The antibody Fv covered a largely acidic surface of nucleoid-associated protein THC_1489 from Caldimicrobium: a helix bearing both carboxylates and hydrophobic side chains, the glutamate-rich stretch before it, and a neighbouring glycine-rich loop. Every structure and binding outcome here came from computation rather than experiment.

Target sequence: MQLPKELQKLFKEVQRMQKKMEETTKALEEKTVTVQVGGGMVKVTANGRQEILAIEVEEELLKPEEREMLQDLIVAGVNEALKKVKVMMEEEMAKITGGLALPPGFKLPGF

Starting Fv: VH: QVQLVQSGSEVKKPGASVTVSCKASGYTDNGYYIHWVRQAPGQGLEWIGWIFFYNGRTNYGQKFEDRVSMTRETSISTAYMELRSLRSDDTAVYYCLTIRYGKGTRFAYWGQGTLVTVSS VL: DIQMTQSPSTLSASVGDRVTITCRASQTIDDRLAWYQQKPGKAPNILIYKGSNLQNGVPARFSGGGSGTEFTLTISGLQPDDFATYYCQQYYNSSLTFGQGTKVEIK

Predicted starting complex, target first:
């Protein structure tokens, strides 16, 4: 079955875009984002694979009476880190697509 | 750069309530604490409590637990401290502050202060 | 709540003097003690954190000492700019409590 020449060009361009997106996703997997919450009492580092690499905690949170504050800050920090990773990935993919809508059936990696 | 701007001065009668606002700028998220501290004329600094902007959790000083409420409005980055059943000895400058840590140091950023005067 | 007690309440001194302010906590706070300077009509500024660590930009004539329940702030060679009120403040827990203050006055 032969496709019209115009559809063959479109299909080739979509394939190029998909390959570039895969290459960009792979390049971003090891890129890190670090966020601070509680004014820096907790710092959380995550990567493009959405893995939490580090959680740094100020010593004043390492007491039994500060358990709730520590827990609250860890929750806030992890969620903010993962949110920033997602935004980073979305922004880089938008550069590849030029802001154009993706054809039906195409998905952004990690979403 | 973190900046805290407070509401203007207030004059109240005994038994009334007052609410002081504190608008935070320079934050990109809600993961910070706002502390409230007051200073009566010629007196020292007195901690009132804190609010965590992320979830609205509060911790009040024992002296104030029965009369204080702290809230926040995340859409305008503003914290509020309400003090009820005012007495003349509640006359003070009320400060909001936030604490940041960096490079092994500890920084406190203060609002400009709000004078609350309670008189009959 | 952790109680912080400063002494003296008022201290008269001359330019060039060495002055020492004491702060006592009602329980151990390890080294989680800060010192602040406040001038009239202004919010306090931090001088010392973690008992003895000088904040960036603070003159070397300021020094902090002590740990546990007893702490000192020392000003060696008092300058005109140092006439102010000084507060200690514990941060061993999230309930930030201050000493009642020490006013350093010109003699």
């Amino acid at each position: 079955m032969q496709l019209p020449k115009e559809l063959q060009k479109l299909f080739k361009e979509v394939q190029r875009m998909q390959k570039k997106m895969e290459e960009t996703t792979k390049a971003l997997e090891e890129k890190t984002v670090t966020v601070q919450v509680g004014g820096g009492m907790v710092k959380v580092t995550a990567n493009g694979r959405q893995e939490i690499l580090a959680i740094e905690v100020e010593e004043e949170l390492l007491k039994p009476e500060e358990r709730e504050m520590l827990q609250d800050l860890i929750v806030a920090g992890v969620n903010e880190a993962l949110k920033k990773v997602k935004v980073m990935m979305e922004e880089e993919m938008a550069k590849i697509t030029g802001g154009l809508a993706l054809p039906p059936g195409f998905k952004l990696p990690g979403f | 750069q973190v900046q805290l701007v407070q509401s203007g001065s207030e004059v109240k009668k005994p038994g009334a309530s007052v609410t002081v606002s504190c608008k935070a700028s320079g934050y990109t998220d809600n993961g910070y604490y706002i502390h409230w501290v007051r200073q009566a004329p010629g007196q020292g600094l007195e901690w009132i409590g804190w609010i965590f902007f992320y979830n609205g959790r509060t911790n009040y000083g024992q002296k104030f637990e029965d009369r204080v409420s702290m809230t926040r409005e995340t859409s305008i980055s503003t914290a509020y401290m309400e003090l009820r059943s005012l007495r003349s000895d509640d006359t003070a400058v009320y400060y909001c502050l936030t604490i940041r840590y960096g490079k092994g140091t500890r920084f406190a950023y203060w609002g400009q202060g709000t004078l609350v005067t309670v008189s009959s | 709540d952790i109680q912080m007690t400063q002494s003296p309440s008022t201290l008269s001194a001359s330019v060039g003097d060495r002055v020492t302010i004491t702060c006592r906590a009602s329980q151990t706070i390890d080294d989680r003690l800060a010192w602040y300077q406040q001038k009239p009509g202004k919010a306090p500024n931090i001088l010392i954190y973690k008992g003895s660590n000088l904040q960036n930009g603070v003159p070397a004539r300021f020094s902090g000492g002590g740990s546990g329940t007893e702490f000192t702030l020392t000003i060696s060679g008092l300058q005109p700019d140092d006439f102010a009120t000084y507060y200690c403040q514990q941060y061993y827990n999230s309930s930030l409590t201050f000493g009642q203050g020490t006013k350093v006055e010109i003699k």

Residues are numbered sequentially along each chain, not by an antibody scheme. Binder residues are marked heavy or light; all others belong to the target.

## Variant 1: heavy F52Y

Heavy Phe52, in CDR-H2, lay against Asp72, Leu73 and Ala76 of the target helix. F52Y made predicted binding far worse than that of the starting design, which remained the reference. No reliable pose emerged, so the cause was uncertain, but the added hydroxyl may have found neither room nor a partner on this partly hydrophobic patch.

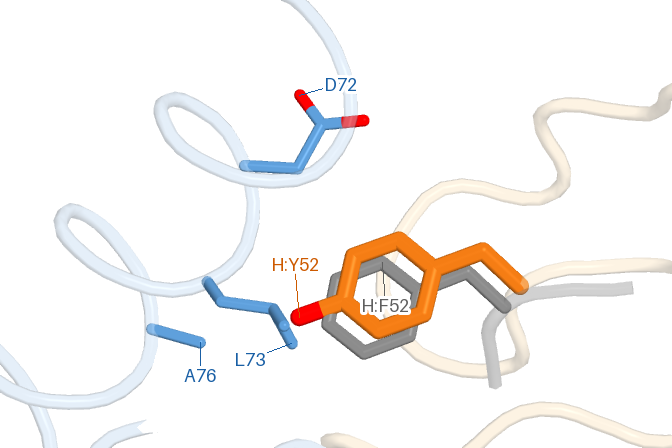
Heavy F52Y near target Asp72, Leu73 and Ala76, with the old side chain gray, the new one orange and target residues blue. Here and below, any dashes link polar atoms that lie close in one sampled model; the discussion ignores those that don't recur across predictions.

## Variant 2: heavy Y101F/K103P

In CDR-H3, heavy Tyr101 made a backbone hydrogen bond with target Gly39 and rested on Met41, Glu58 and Glu60, while heavy Lys103 had no lasting contact. Computed affinity for Y101F/K103P showed no real departure from the reference, and neither mutation was kept. Heavy Phe101 only grazed Gly39, Met41 and Glu60, and heavy Pro103 did not engage the target. The contacts did not explain why this looser fit cost nothing.

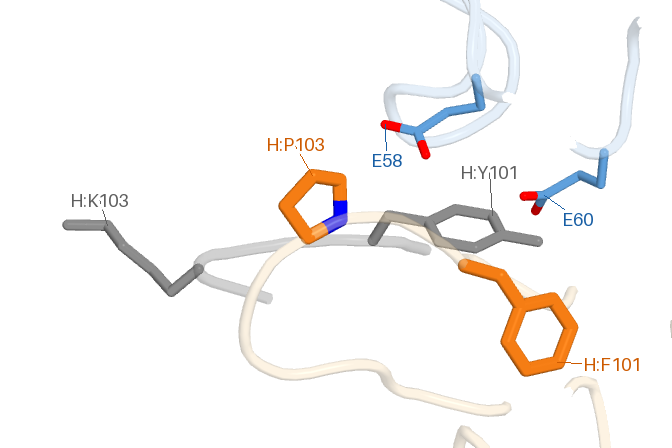
Heavy Y101F/K103P with target Glu58 and Glu60, the old binder overlaid on the new pose.

## Variant 3: heavy Y54F

Heavy Tyr54, in CDR-H2, touched target Ala76 and hydrogen-bonded to Asn79. Checked in silico, Y54F looked like a severe downgrade and was dropped. The Fv could not be placed with confidence. Since only the hydroxyl had been removed, its hydrogen bonding probably helped anchor the loop on the helix.

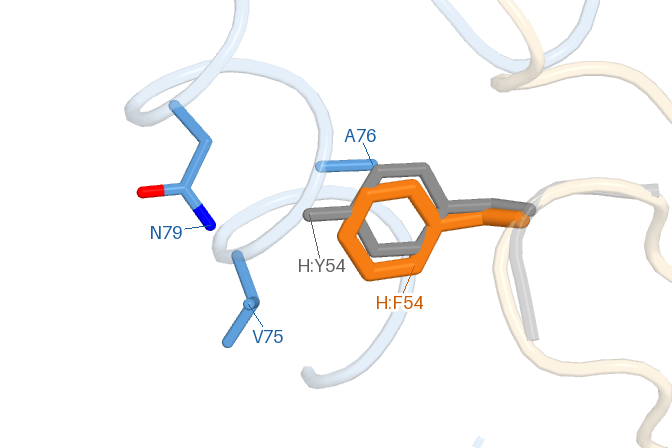
Heavy Y54F beside target Val75, Ala76 and Asn79.

## Variant 4: light Y92Q

Light Tyr92, in CDR-L3, leaned on target Lys63 and hydrogen-bonded to it through its own backbone. With Y92Q, the Fv was expected to bind less avidly than the reference, so tyrosine stayed. Light Gln92 still met Lys63, but the hydrogen bond was gone. The ring may have positioned the backbone better than flexible glutamine could.

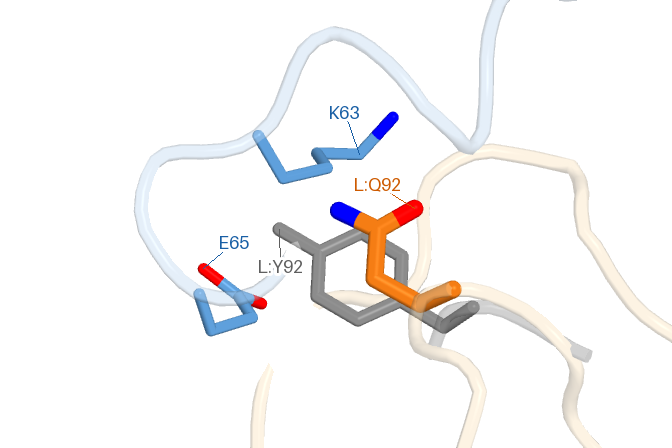
Light Y92Q beside target Lys63 and Glu65.

## Variant 5: heavy Y33G/R57M

Heavy Tyr33, in CDR-H1, covered target Met41, Met69 and Leu73, and heavy Arg57, in CDR-H2, formed salt bridges with Glu68 and Asp72. Y33G/R57M made modelled binding far worse and was discarded. There was no dependable pose to inspect. Losing an aromatic ring over hydrophobic residues or a positive charge beside carboxylates could each have been costly, and the two effects could not be separated.

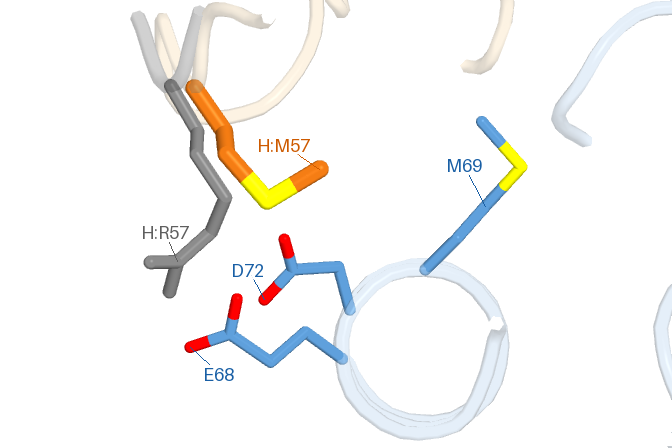
Heavy R57M with target Glu68, Met69 and Asp72, the variant overlaid on the earlier pose.

## Variant 6: heavy W50Y

Heavy Trp50, in CDR-H2, sat against target Met69. Predicted affinity with W50Y improved over the reference, and this variant took its place.

Heavy Tyr50 hydrogen-bonded to Glu68, and the pose shifted. Heavy Tyr33 left Met41 and Leu73 to contact and hydrogen-bond with Asp72, while heavy Asp29 moved from Glu80 to Val37. The gain plausibly came from pairing hydroxyls with the helix carboxylates and drawing an aspartate away from a like charge.

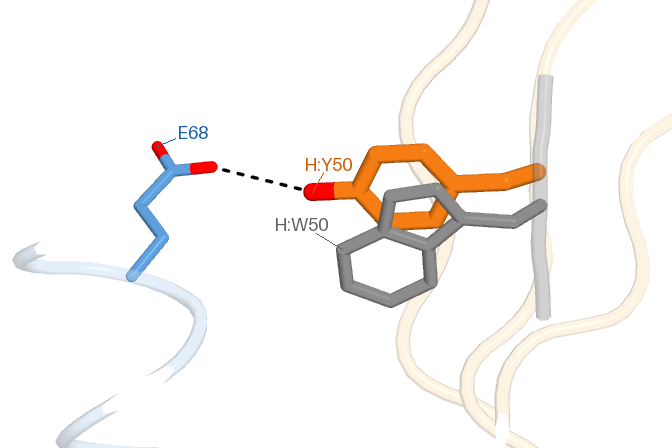
Heavy W50Y with target Glu68, the old binder overlaid on the new pose.

## Variant 7: heavy D29E/Y33F

In CDR-H1, heavy Asp29 now touched target Val37, and heavy Tyr33 lay on Met69 and Asp72, hydrogen-bonding to the latter. In silico, D29E/Y33F looked like a downgrade and was not kept.

The pose moved, with heavy Glu29 meeting Glu80 and heavy Phe33 settling on Gly38, Met41, Met69 and Leu73. Heavy Tyr50 lost its bond to Glu68, although heavy Tyr54 and heavy Asn55 regained bonds to Asn79 and Asp72. Charge repulsion, the missing hydroxyl or both could have been responsible.

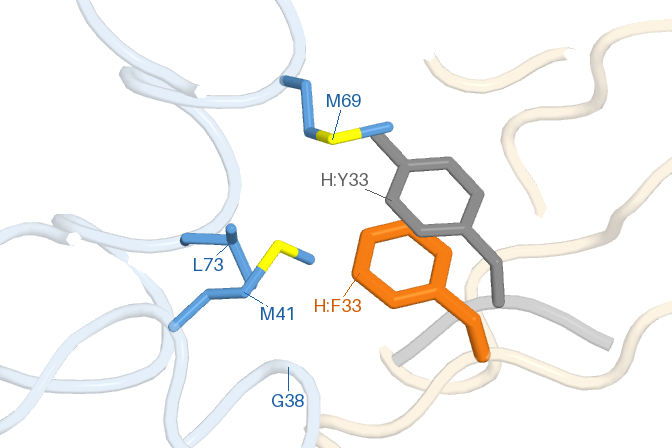
Heavy Y33F with target Gly38, Met41, Met69 and Leu73, the old binder overlaid on the new pose.

## Variant 8: heavy G31A/K103P

Heavy Gly31, in CDR-H1, shared a backbone hydrogen bond with target Gly38, and heavy Lys103 just brushed Glu58. With G31A/K103P, the Fv was predicted to bind more avidly, and both mutations joined heavy W50Y in the reference.

Heavy Ala31 rested on Val37, and heavy Pro103 skimmed Gly39. Heavy Arg100 gained a salt bridge to Glu66 and contact with Met69. Heavy Tyr101 gave up Met41 and Met69 for Gly39, and heavy Phe52 lost Ala76. The new methyl may have suited the valine while proline stiffened CDR-H3, but neither mutation was tested alone, and heavy K103P had brought no gain alongside heavy Y101F.

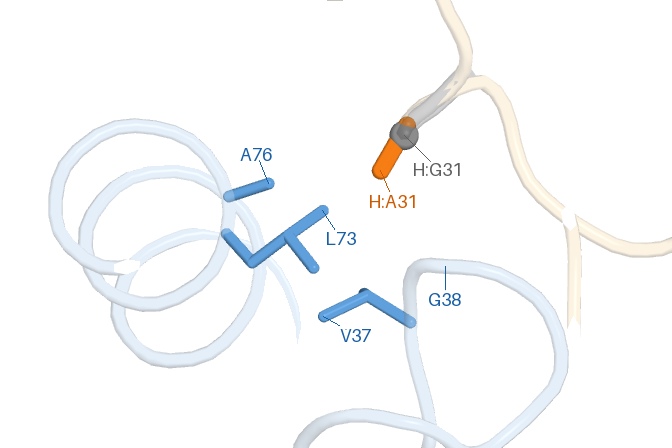
Heavy G31A among target Val37, Gly38, Leu73 and Ala76.

## Variant 9: heavy Y101F

Heavy Tyr101 now lay across target Gly38 and Gly39. Y101F made predicted binding worse and was set aside. Heavy Phe101 moved to Met41 and Met69. The salt bridges from heavy Arg100 to Glu66 and light Lys50 to Glu60 disappeared, as did the backbone bond between heavy Gly102 and Gly38. The more hydrophobic ring probably pulled CDR-H3 toward the methionines. In variant 2 the ring had already started on Met41, perhaps leaving less to disturb.

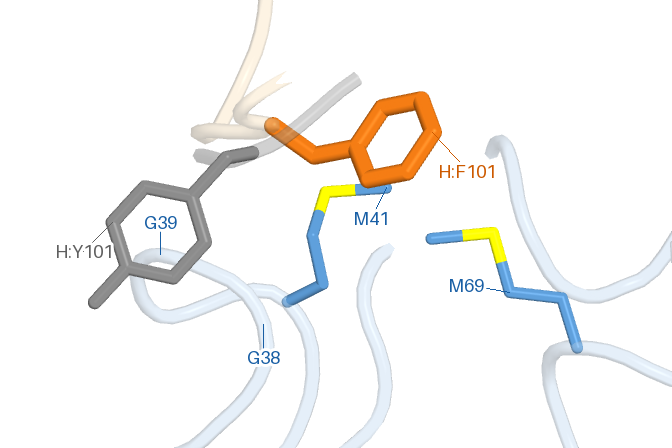
Heavy Y101F among target Gly38, Gly39, Met41 and Met69.

## Variant 10: heavy Y33L

Heavy Tyr33 still contacted target Met69 and hydrogen-bonded to Asp72. Computed affinity with Y33L declined from the reference, which stood. Heavy Leu33 met Met41 and Met69 in a shifted pose. Heavy Ala31 gained a backbone bond to Gly38, but heavy Asp29 lost Val37 and its hydrogen bonds to the Gly38 and Gly39 backbone. Like phenylalanine, leucine had no hydroxyl for Asp72, suggesting that this bond helped set the pose.

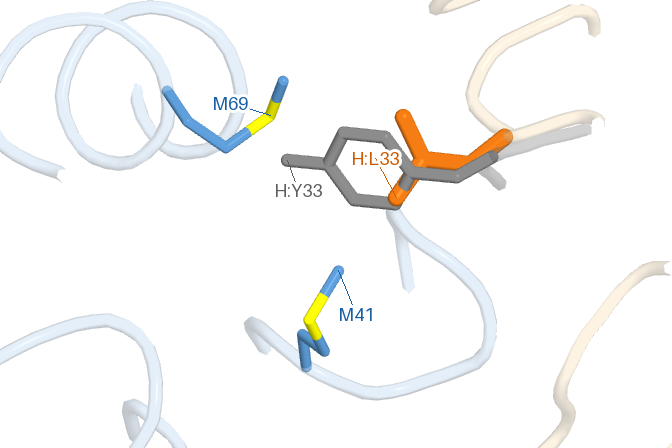
Heavy Y33L with target Met41 and Met69, the old binder overlaid on the new pose.

## Variant 11: heavy R100G

Heavy Arg100, in CDR-H3, paired with target Glu66 and lay against Met69. When modelled, R100G looked like a downgrade, and arginine was retained. Heavy Gly100 made no stable contact, heavy Tyr101 slid from the target glycines to Met41 and Met69, and heavy Asp29 lost its bond to Gly39. Glycine removed both charge and reach, and probably loosened the loop as well.

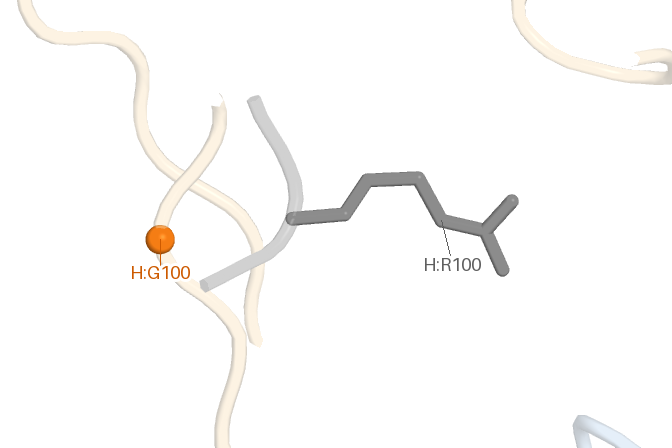
Heavy R100G, the old binder overlaid on the new pose, with no target residue near enough to draw.

## Variant 12: light N93Y

Light Asn93, in CDR-L3, had no persistent contact with the target. With N93Y, the Fv was expected to bind about as avidly as the reference, and the mutation was not carried forward. Light Tyr93 found no partner either, so the larger side chain apparently added nothing to the interface.

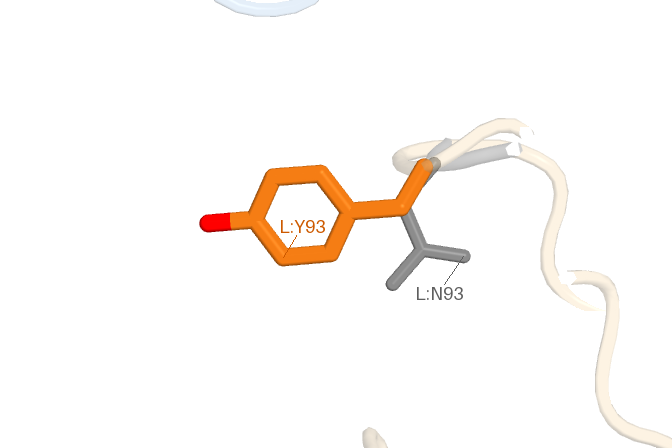
Light N93Y, with no target residue near enough to draw.

## Variant 13: heavy F52T/R57Y

Heavy Phe52 covered target Asp72 and Leu73, while heavy Arg57 bridged Glu68 and Asp72. F52T/R57Y made computed binding far worse and was discarded. No trustworthy pose was obtained. Threonine probably covered too little of the helix, and tyrosine could not replace a positive charge. Neither effect was isolated, though every variant altering either position had fared similarly.

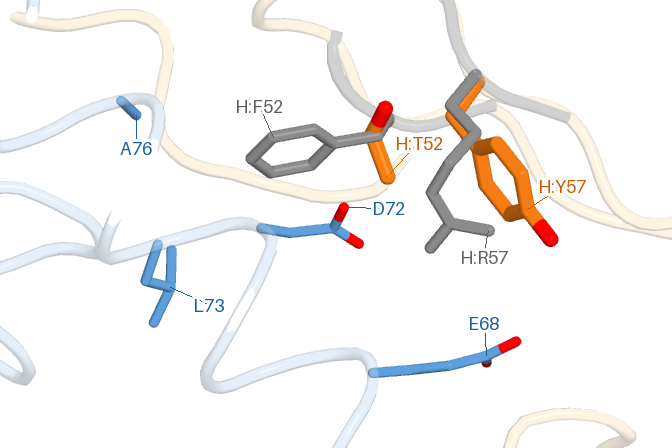
Heavy F52T/R57Y with target Glu68, Asp72, Leu73 and Ala76, the variant overlaid on the earlier pose.

## Variant 14: heavy D29V

Heavy Asp29 touched target Val37 and hydrogen-bonded to the backbone of Gly38 and Gly39. Predicted affinity with D29V fell below the reference, so aspartate stayed. Heavy Val29 lay against Glu80 as the pose shifted. Heavy Tyr33 traded Asp72 for Met41 and Leu73, and heavy Tyr50 lost its bond to Glu68. A short carboxylate suits exposed backbone amides, and losing that tether seemed to unsettle the helix contacts too.

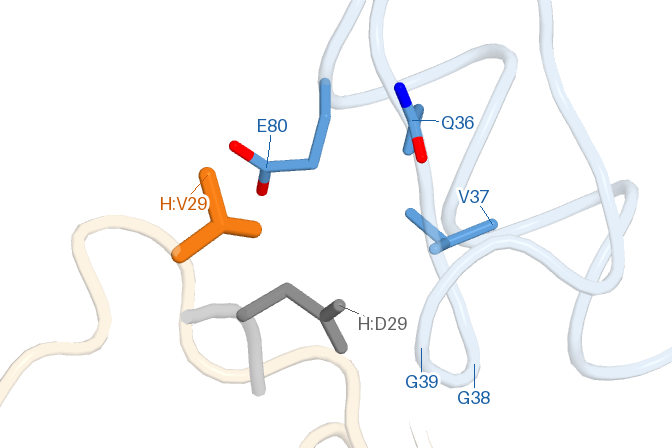
Heavy D29V with target Gln36, Val37, Gly38, Gly39 and Glu80.

## Variant 15: heavy R100G/light N93Y

Heavy Arg100 engaged target Glu66 and Met69, whereas light Asn93 had no regular partner. Checked computationally, heavy R100G/light N93Y looked like a downgrade and was not kept. Neither new residue held the target. Heavy Tyr101 again moved onto Met41 and Met69, and heavy Asp29 released Val37, Gly38 and Gly39. Given variants 11 and 12, the missing arginine was the likely cause.

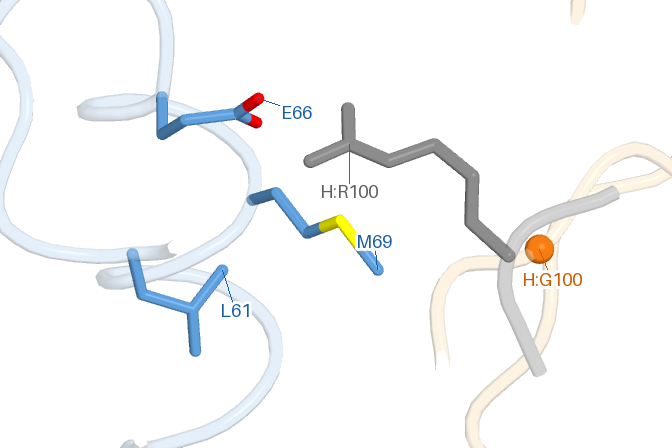
Heavy R100G with target Leu61, Glu66 and Met69.

## What the predictions favored

The best design overall was variant 8, carrying heavy G31A/W50Y/K103P. It was predicted to bind far better than the start, with a confidently modelled interface.

Final Fv: VH: QVQLVQSGSEVKKPGASVTVSCKASGYTDNAYYIHWVRQAPGQGLEWIGYIFFYNGRTNYGQKFEDRVSMTRETSISTAYMELRSLRSDDTAVYYCLTIRYGPGTRFAYWGQGTLVTVSS VL: DIQMTQSPSTLSASVGDRVTITCRASQTIDDRLAWYQQKPGKAPNILIYKGSNLQNGVPARFSGGGSGTEFTLTISGLQPDDFATYYCQQYYNSSLTFGQGTKVEIK

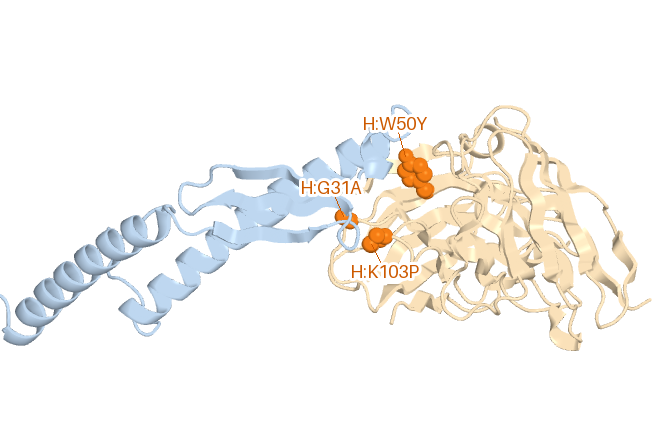
The final complex, with the target pale blue, the binder pale orange and the side chains of heavy G31A/W50Y/K103P as orange spheres.

Along the target helix, the predictions favored tyrosines that could hydrogen-bond to carboxylates: heavy Tyr50 to Glu68, heavy Tyr33 to Asp72 and heavy Tyr54 to Glu80. Heavy position 52, over Asp72 and Leu73, did best with a plain phenyl ring. Positive side chains matched the acidic surface, with heavy Arg57 at Glu68 and Asp72 and heavy Arg100 at Glu66. Light Arg32 and light Lys50 added salt bridges but were never mutated, and light Tyr92, finally against Glu65, had been preferred to glutamine.

At the glycine-rich loop, the favored arrangement used heavy Asp29 and heavy Gly102 to hydrogen-bond with the target backbone, small heavy Ala31 against Val37, and heavy Tyr101 across Gly38 and Gly39.

The predictions argued against removing the interface arginines, altering heavy Phe52, or replacing heavy Asp29 and the contacting tyrosines with purely hydrophobic residues. Extra contact with target Met41 repeatedly came with lost polar bonds and weaker predicted binding.